# Shaping a nanobody against the Rut operon repressor

The surface in question is a helical patch of the Rut operon repressor, where charged and polar side chains alternate with small or greasy ones. The binder is a 117-residue nanobody with three variable loops, CDR1 to CDR3.

Target sequence: MADDRRPRSNSRNRILDAAAEIVAEIGAGKMTLEAVAERAGLSKGGLLYNFPSKDALLQAMVERMVEDGVAQRNALRPTLTDRPNLEARCIIASDLASCGSHSKDVASGLLAAMSENPRLLDPVREVVAEEWAMLQASDCPDVSNIAWLAVQGLLTLDMFAISPLETEDRNRVIAALHTLLDHRTLPLAPGR

Starting nanobody: QVQLQESGGGLVEAGGSLRLSCLGSGLISRILAYGWFRQAPGKEREFVASITRSSGITNYADSVKGRFTISRDNAKNTVYLQMSSLKPEDTAVYYCAGATRDPVDVWGQGTQVTVSS

Structure prediction before any mutation:
């Protein structure tokens, strides 16, 4: 009889994809391991082998979101190498690419879980610290810090669904941030 | 050590299609995202498309959106670029690239795509 014990190299990602769909639809608080297993096409035991608890699954979801952000940031780097404040441009490009995507819906669905389990934020704290260090190594840290904080503001307003910006307003802000990033020193207010 | 090798380039008439492949070998687990870039004679290299290895999140240059599709098959360590509705402006050497955590990116040798009018 043929053994049905094939490599399970993609089971983890199938489970994470299923969990991301459920979290985007109904939020992490209402997610159950049973629902995730059903969505992923696995038995409950198959899911538990990979993720022994809901907290372990949520932790892995946050870790993958962080990894994807780093991957996107690094994938864009070759097109930005001759631009001022490269580090900020890469970080911002990756952050903005996720705003209009399913990734934003997943992040919004995790908010309550992150508040109740602060350890879920540990991978986020690590990457934010790394990105902060990158900003300090840029051509102009003051400009980079301002642009980065502005984008974090845009993302936060969107995440809480409290943004008053229409598409045109948002595009004007982003365009202004790119113009600011062209400066290798903080722009001075000229006497004219 | 990671190595990338492109294939599938060639000559095609405008409006036609081509599918590029990029085979990865070596320490491919270190790649976080794949990308396609292109360089026409006398022009700077430009971004075409990227895909994250884990989640399959894609990005496209505006000039190719709706015409090109990037995909990957992690079991075969292969990345694809399906190009449709090709234009003479798409003529270039196409490069497969891999983004890692290291500061040095991994590049293939390139494959020529020529779109005749």
């Amino acid at each position: 009889m043929a053994d049905d014990r094939r490599p399970r190299s993609n089971s983890r990602n199938r489970i994470l994809d299923a969990a991301a769909e459920i979290v985007a639809e109904i939020g992490a608080g209402k997610m159950t391991l049973e629902a995730v297993a059903e969505r992923a096409g696995l038995s409950k035991g198959g899911l538990l082998y990979n993720f022994p608890s809901k907290d372990a699954l949520l932790q892995a979801m946050v870790e993958r979101m962080v990894e994807d952000g780093v991957a996107q940031r690094n994938a864009l780097r070759p097109t930005l190498t001759d631009r001022p404040n490269l580090e900020a441009r890469c970080i911002i490009a990756s952050d903005l690419a996720s705003c209009g995507s399913h990734s934003k819906d997943v992040a919004s669905g995790l908010l309550a879980a992150m508040s109740e389990n602060p350890r879920l934020l540990d991978p986020v704290r690590e990457v934010v610290a790394e990105e902060w260090a990158m900003l300090q190594a840029s051509d102009c840290p003051d400009v980079s810090n301002i642009a980065w904080l502005a984008v974090q503001g845009l993302l936060t307003l969107d995440m809480f669904a409290i943004s008053p910006l229409e598409t045109e307003d948002r595009n004007r802000v982003i365009a202004a941030l790119h113009t600011l990033l062209d400066h290798r020193t903080l722009p001075l207010a000229p006497g004219r | 050590q990671v190595q990338l090798q492109e294939s599938g380039g060639g000559l095609v008439e405008a409006g036609g299609s081509l599918r590029l492949s990029c085979l990865g070998s070596g320490l491919i687990s270190r790649i976080l995202a794949y990308g396609w870039f292109r360089q026409a004679p006398g022009k700077e290299r430009e971004f075409v498309a990227s895909i994250t290895r884990s989640s399959g999140i894609t990005n496209y240059a505006d000039s190719v959106k709706g015409r090109f599709t990037i995909s990957r098959d992690n079991a075969k360590n292969t990345v694809y670029l399906q190009m449709s509705s090709l234009k003479p402006e798409d003529t270039a050497v196409y490069y497969c690239a891999g983004a890692t955590r290291d500061p040095v990116d991994v590049w293939g040798q390139g494959t020529q795509v020529t779109v005749s009018s």

All structures and outcomes here are model predictions, not experimental results. Numbering runs sequentially along each chain, without an antibody scheme. Each candidate mutates the working design, the best nanobody so far, and is compared with it. The starting nanobody has no reliably predicted binding position.

## 1. Candidate A33F+S50W

In simulations, A33F+S50W is predicted to bind less favorably than the working design. The mutations put large aromatic rings in CDR1 and CDR2. Neither version docks reliably, so there are no contacts to explain the decline.

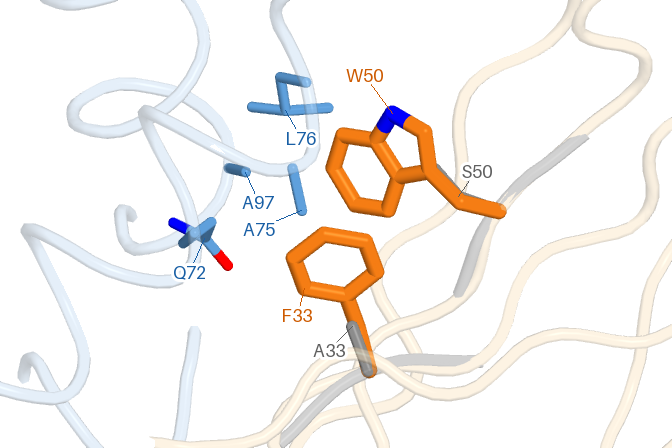
A33F+S50W near target Gln72, Ala75 and Leu76, with the old binder overlaid on the new pose, old side chains gray, new ones orange and target residues blue. Throughout, dashed lines are the polar contacts of just the one model drawn; the text follows the consensus of the predictions, so the two can differ.

## 2. Candidate D102R+V104I

Following D102R+V104I, the target is predicted to be bound about as well as before. In CDR3, Arg102 reverses a charge but only grazes target Asn74, while the larger Ile104 rests on target Pro78. These contacts bring no clear gain, and the starting design stays.

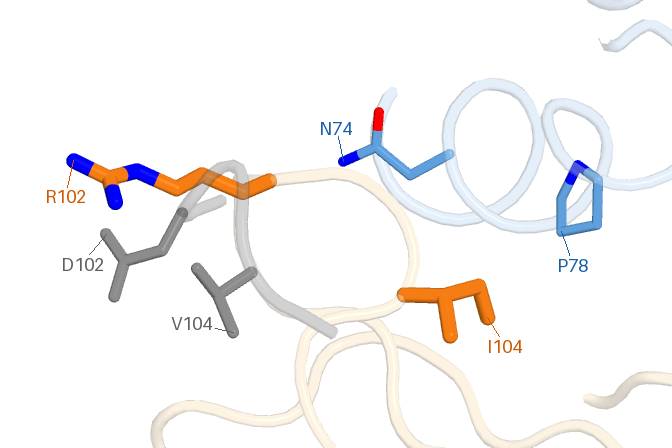
D102R+V104I near target Asn74 and Pro78, with the old binder overlaid on the new pose.

## 3. Candidate A33N+I57S

Checked in silico, A33N+I57S looks like a downgrade. Polar side chains replace nonpolar ones in CDR1 and CDR2. Again no dependable pose emerges, leaving the cause open.

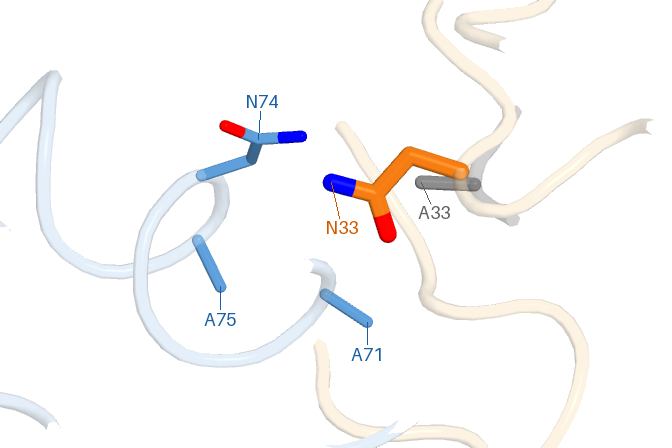
A33N near target Ala71, Asn74 and Ala75, with the old binder overlaid on the new pose.

## 4. Candidate S50Y+D102G

Carrying S50Y+D102G, the modelled complex appears far more stable, and the nanobody now has a defined pose. Tyr50 in CDR2 lies against target Gln72, Ala75 and Leu76 and hydrogen-bonds to Gln72. Tyrosine suits such a mixed patch, offering both a ring for packing and a polar hydroxyl.

In CDR3, Gly102 sheds an acidic side chain and hydrogen-bonds through its backbone to target Arg77. The mutations share the credit, and both enter the working design.

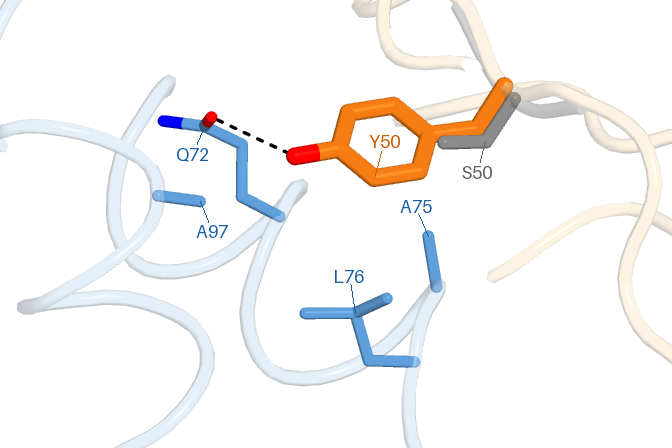
S50Y beside target Gln72, Ala75 and Leu76.

## 5. Candidate A33Y

A33Y is predicted to make a far worse binder. Ala33 in CDR1 sits against target Ala71, whereas Tyr33 meets target Ala129 and Glu130 in a different pose. The close alanine-to-alanine fit probably leaves no room for a ring, so the working design keeps Ala33.

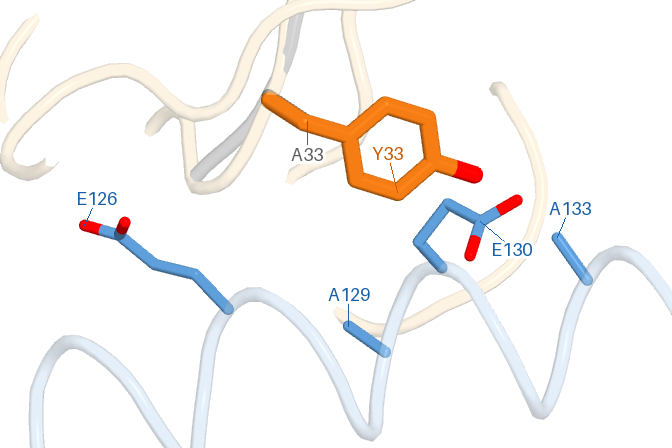
A33Y near target Ala129 and Glu130, with the old binder overlaid on the new pose.

## 6. Candidate R30S+S54G

In simulations, R30S+S54G is predicted to bind more favorably, and it becomes the working design. Position 30 in CDR1 has no lasting target contact in either form. In CDR2, Ser54 leans on target Arg64 and hydrogen-bonds to Glu67, while Gly54 only brushes these and target Asn13 and Asp68.

The contacts do not explain the gain. Glycine may let the loop bend more comfortably, but its effect cannot be separated from that of R30S.

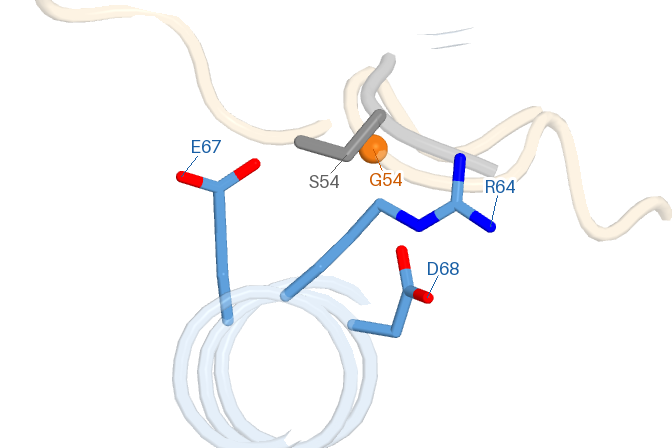
S54G beside target Arg64, Glu67 and Asp68.

## 7. Candidate G54L

Following G54L, predicted binding is worse. Leu54 presses on target Glu67, a poor partner for a greasy side chain, and the hydrogen bond from binder Thr52 to target Asp68 disappears. Added bulk seems to disturb neighbors in the loop, and Gly54 stays.

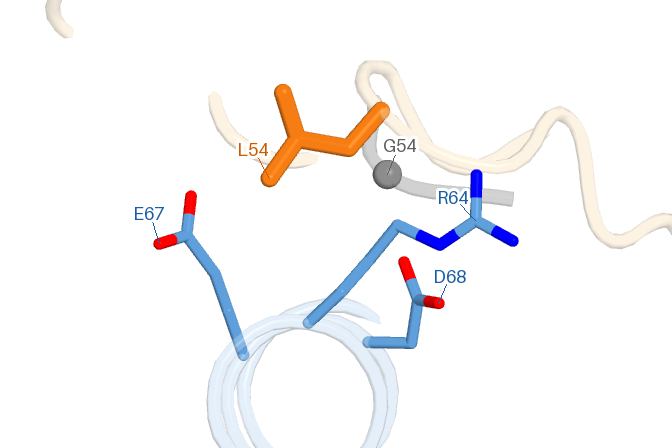
G54L beside target Arg64, Glu67 and Asp68.

## 8. Candidate T52V+R53K

Tested computationally, T52V+R53K looks like a step down. In CDR2, Thr52 hydrogen-bonds to target Asp68 and touches Ala71. Val52 fits against target Asp68, Ala71 and Gln72 but lacks the hydroxyl. Lys53 keeps the charge of Arg53 yet loses its salt bridge to target Glu67.

Binder Ser55 also loses its hydrogen bond to target Arg64 and its backbone bond to Asp68. Together, these conservative mutations appear to unravel a polar network.

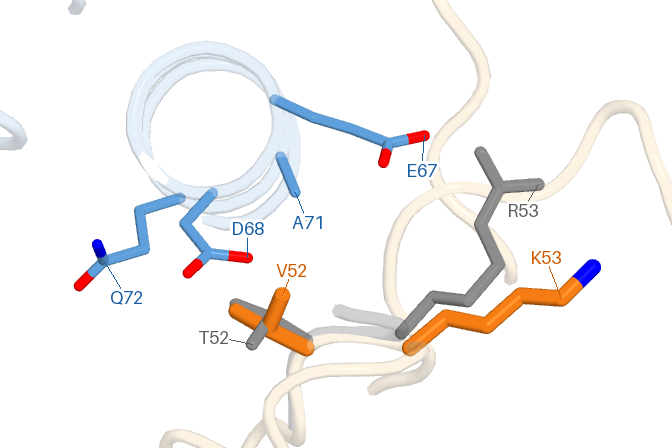
T52V+R53K beside target Glu67, Asp68, Ala71 and Gln72.

## 9. Candidate G54T+S55Y

With G54T+S55Y, the predicted complex is far less stable and has no reliable pose. In the working design, Gly54 skims the target while Ser55 hydrogen-bonds to target Arg64 and Asp68. Enlarging both residues plausibly crowds this part of CDR2.

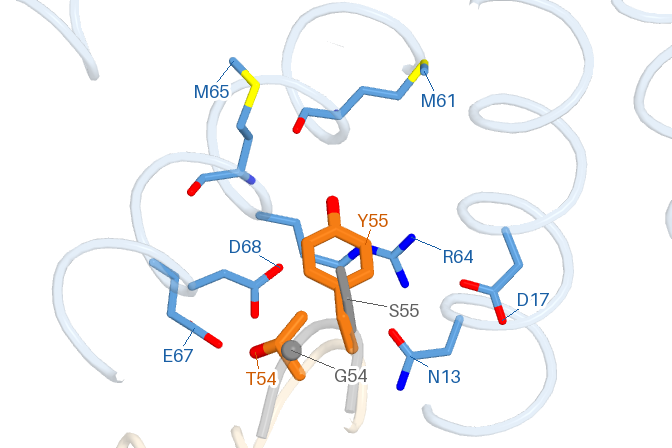
G54T+S55Y overlaid on the earlier pose, near target Arg64, Glu67 and Asp68.

## 10. Candidate Y50S+G54S

Y50S+G54S is expected to bind far worse. Ser50 gives up the tyrosine's hydrogen bond and packing, just reaching target Ala75. Ser54 makes the same glancing contacts as glycine. The salt bridge from binder Arg53 to target Glu67 goes, as does the backbone bond from binder Ser55 to target Asp68.

Since candidate 4 does well with Ser54, losing Tyr50 is the likelier main cause.

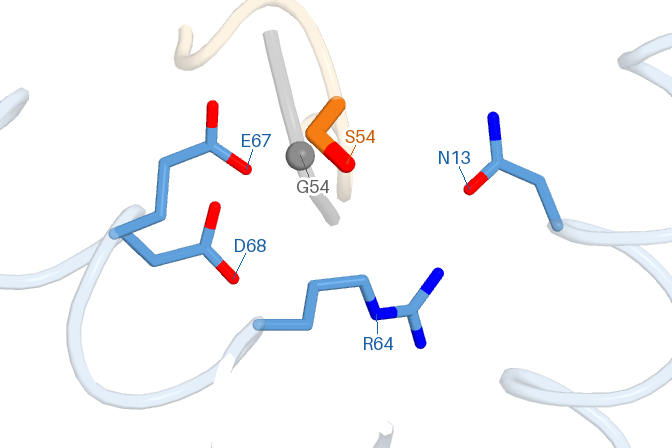
G54S beside target Asn13, Arg64, Glu67 and Asp68.

## 11. Candidate I28T

In simulations, I28T is predicted to bind about as favorably as the working design. Neither residue at this CDR1 position keeps contact with the target, which probably explains why the added polarity matters little. Ile28 stays.

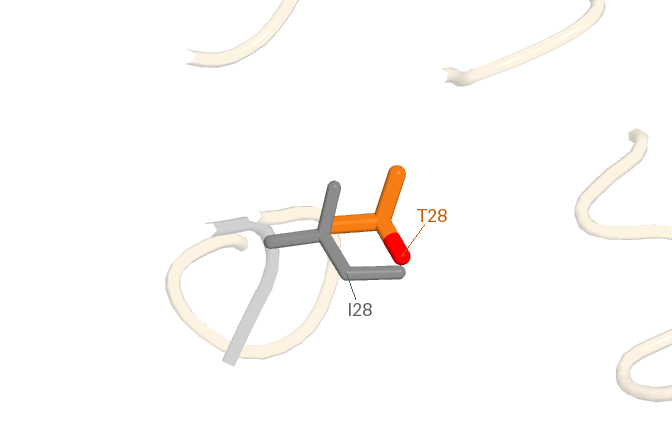
I28T, with no target residue close enough to be drawn.

## 12. Candidate I57R+P103E

Following I57R+P103E, the target is predicted to be bound far worse. In the working design, Ile57 in CDR2 rests on target Asp68, and the backbone of Pro103 in CDR3 hydrogen-bonds to target Arg77. The new charges look complementary to those partners, yet no credible pose remains. Isoleucine's shape or proline's rigidity may matter more than charge pairing.

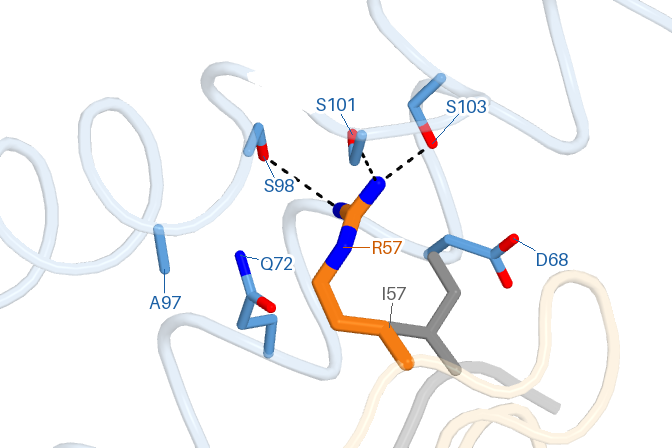
I57R near target Asp68 and Gln72.

## 13. Candidate S55K

Checked in silico, S55K looks like a downgrade. Lys55 keeps the backbone bond to target Asp68, and binder Gly54 gains one. However, the serine's side-chain hydrogen bonds to target Arg64 and Asp68 vanish, and lysine lies against the like-charged Arg64. Lost bonds and repulsion probably outweigh the addition.

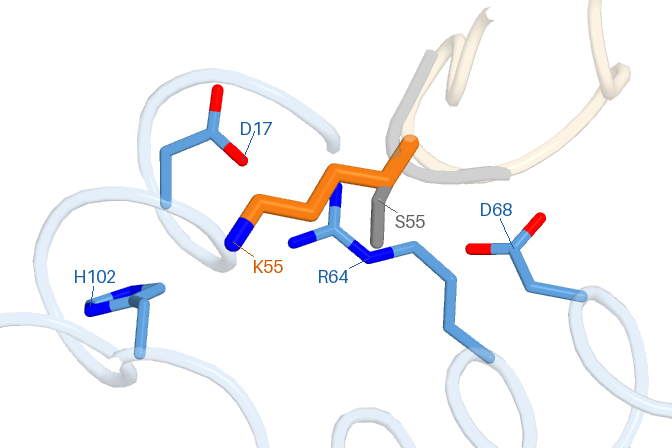
S55K beside target Arg64 and Asp68.

## 14. Candidate Y50E+S55G

Carrying Y50E+S55G, the modelled complex appears far less stable and loses its defined pose. Glu50 puts a charge where the ring covers target Ala75 and Leu76, and Gly55 removes the hydroxyl serving target Arg64 and Asp68. Either loss could contribute.

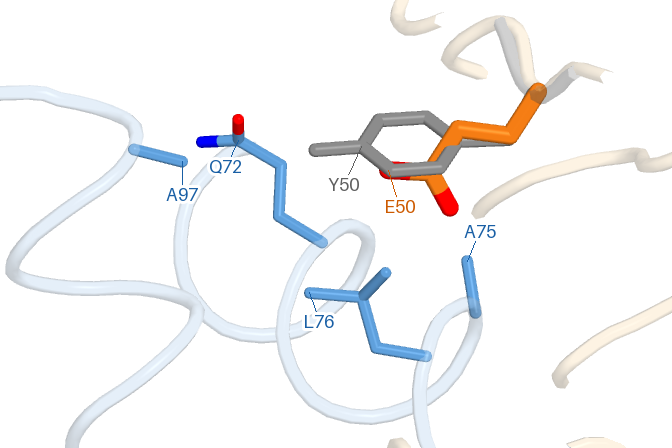
Y50E overlaid on the earlier pose, near target Gln72, Ala75 and Leu76.

## 15. Candidate T52K

T52K is predicted to make a far worse binder, with no trustworthy pose. Lysine might seem a good partner for target Asp68, but Thr52 bonds to that residue while fitting against target Ala71. The site probably needs a short polar side chain.

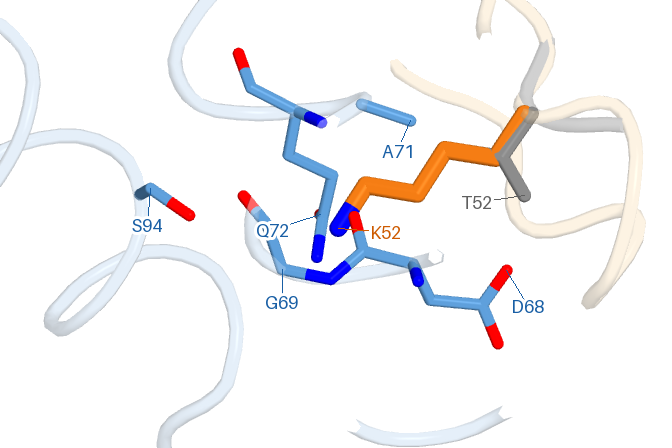
T52K overlaid on the earlier pose, near target Asp68, Ala71 and Gln72.

## 16. Candidate D105T

In simulations, D105T is predicted to bind more favorably, and it becomes the working design. Asp105 in CDR3 forms a salt bridge with target Arg77, whereas Thr105 nestles against target Pro78. Binder Gly102 gains a backbone hydrogen bond to target Asn74, and binder Pro103 now packs against Arg77. A closer fit along the loop seems worth more than the lost charge pair.

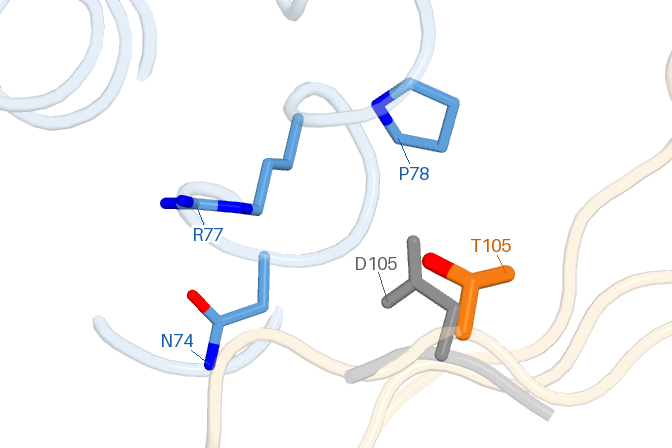
D105T beside target Asn74, Arg77 and Pro78.

## 17. Candidate L32I+I57H

Following L32I+I57H, predicted binding is worse. In CDR1, Ile32 retains leucine's contacts with target Val70 and Ala71 but not Glu67. In CDR2, Ile57 lies on target Asp68 and Gln72, while His57 only skims Gln72. Binder Ser55 also loses its hydrogen bond to target Arg64. Looser packing at either site may be responsible.

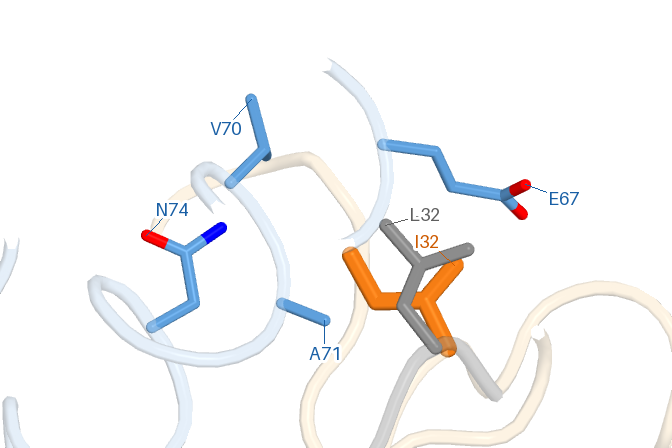
L32I beside target Glu67, Val70 and Ala71.

## The resulting design

The best design overall is candidate 16, carrying R30S+S50Y+S54G+D102G+D105T. It is predicted to bind far better than the start, through a confidently modelled interface.

Final nanobody: QVQLQESGGGLVEAGGSLRLSCLGSGLISSILAYGWFRQAPGKEREFVAYITRGSGITNYADSVKGRFTISRDNAKNTVYLQMSSLKPEDTAVYYCAGATRGPVTVWGQGTQVTVSS

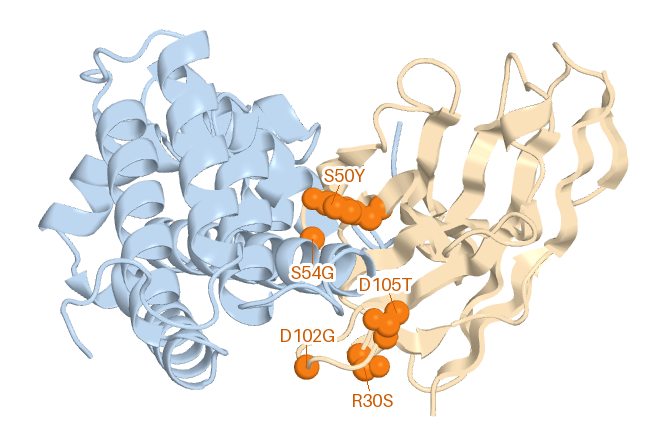
The final complex, with the target pale blue, the binder pale orange and side chains that differ from the start as orange spheres.

## What this target wants

At the charged end of the patch, the predictions favor a precise CDR2 network: binder Thr52 bonding to target Asp68, Arg53 pairing with Glu67, and Ser55 bonding to Arg64 and Asp68. Small, flexible Gly54 sits among them.

In the middle, they favor close packing. Binder Tyr50 covers target Gln72, Ala75 and Leu76 with a hydrogen-bonding aromatic, tiny Ala33 faces target Ala71, and Leu32 and Ile57 supply aliphatic contacts.

At the other end, they favor fit and backbone bonding. The backbone of binder residues 100 to 102 engages target Asn74, Pro103 rests on target Arg77, and a small, neutral Thr105 meets target Pro78. Framework residues Phe37, Phe47 and Trp107 of the binder cover target Pro78 and Thr79.

The predictions argue against bulk at binder positions 33 and 54, lysine at 52 or 55, and giving up the tyrosine at 50. An opposite charge nearby is not enough to justify a mutation that disrupts this fit.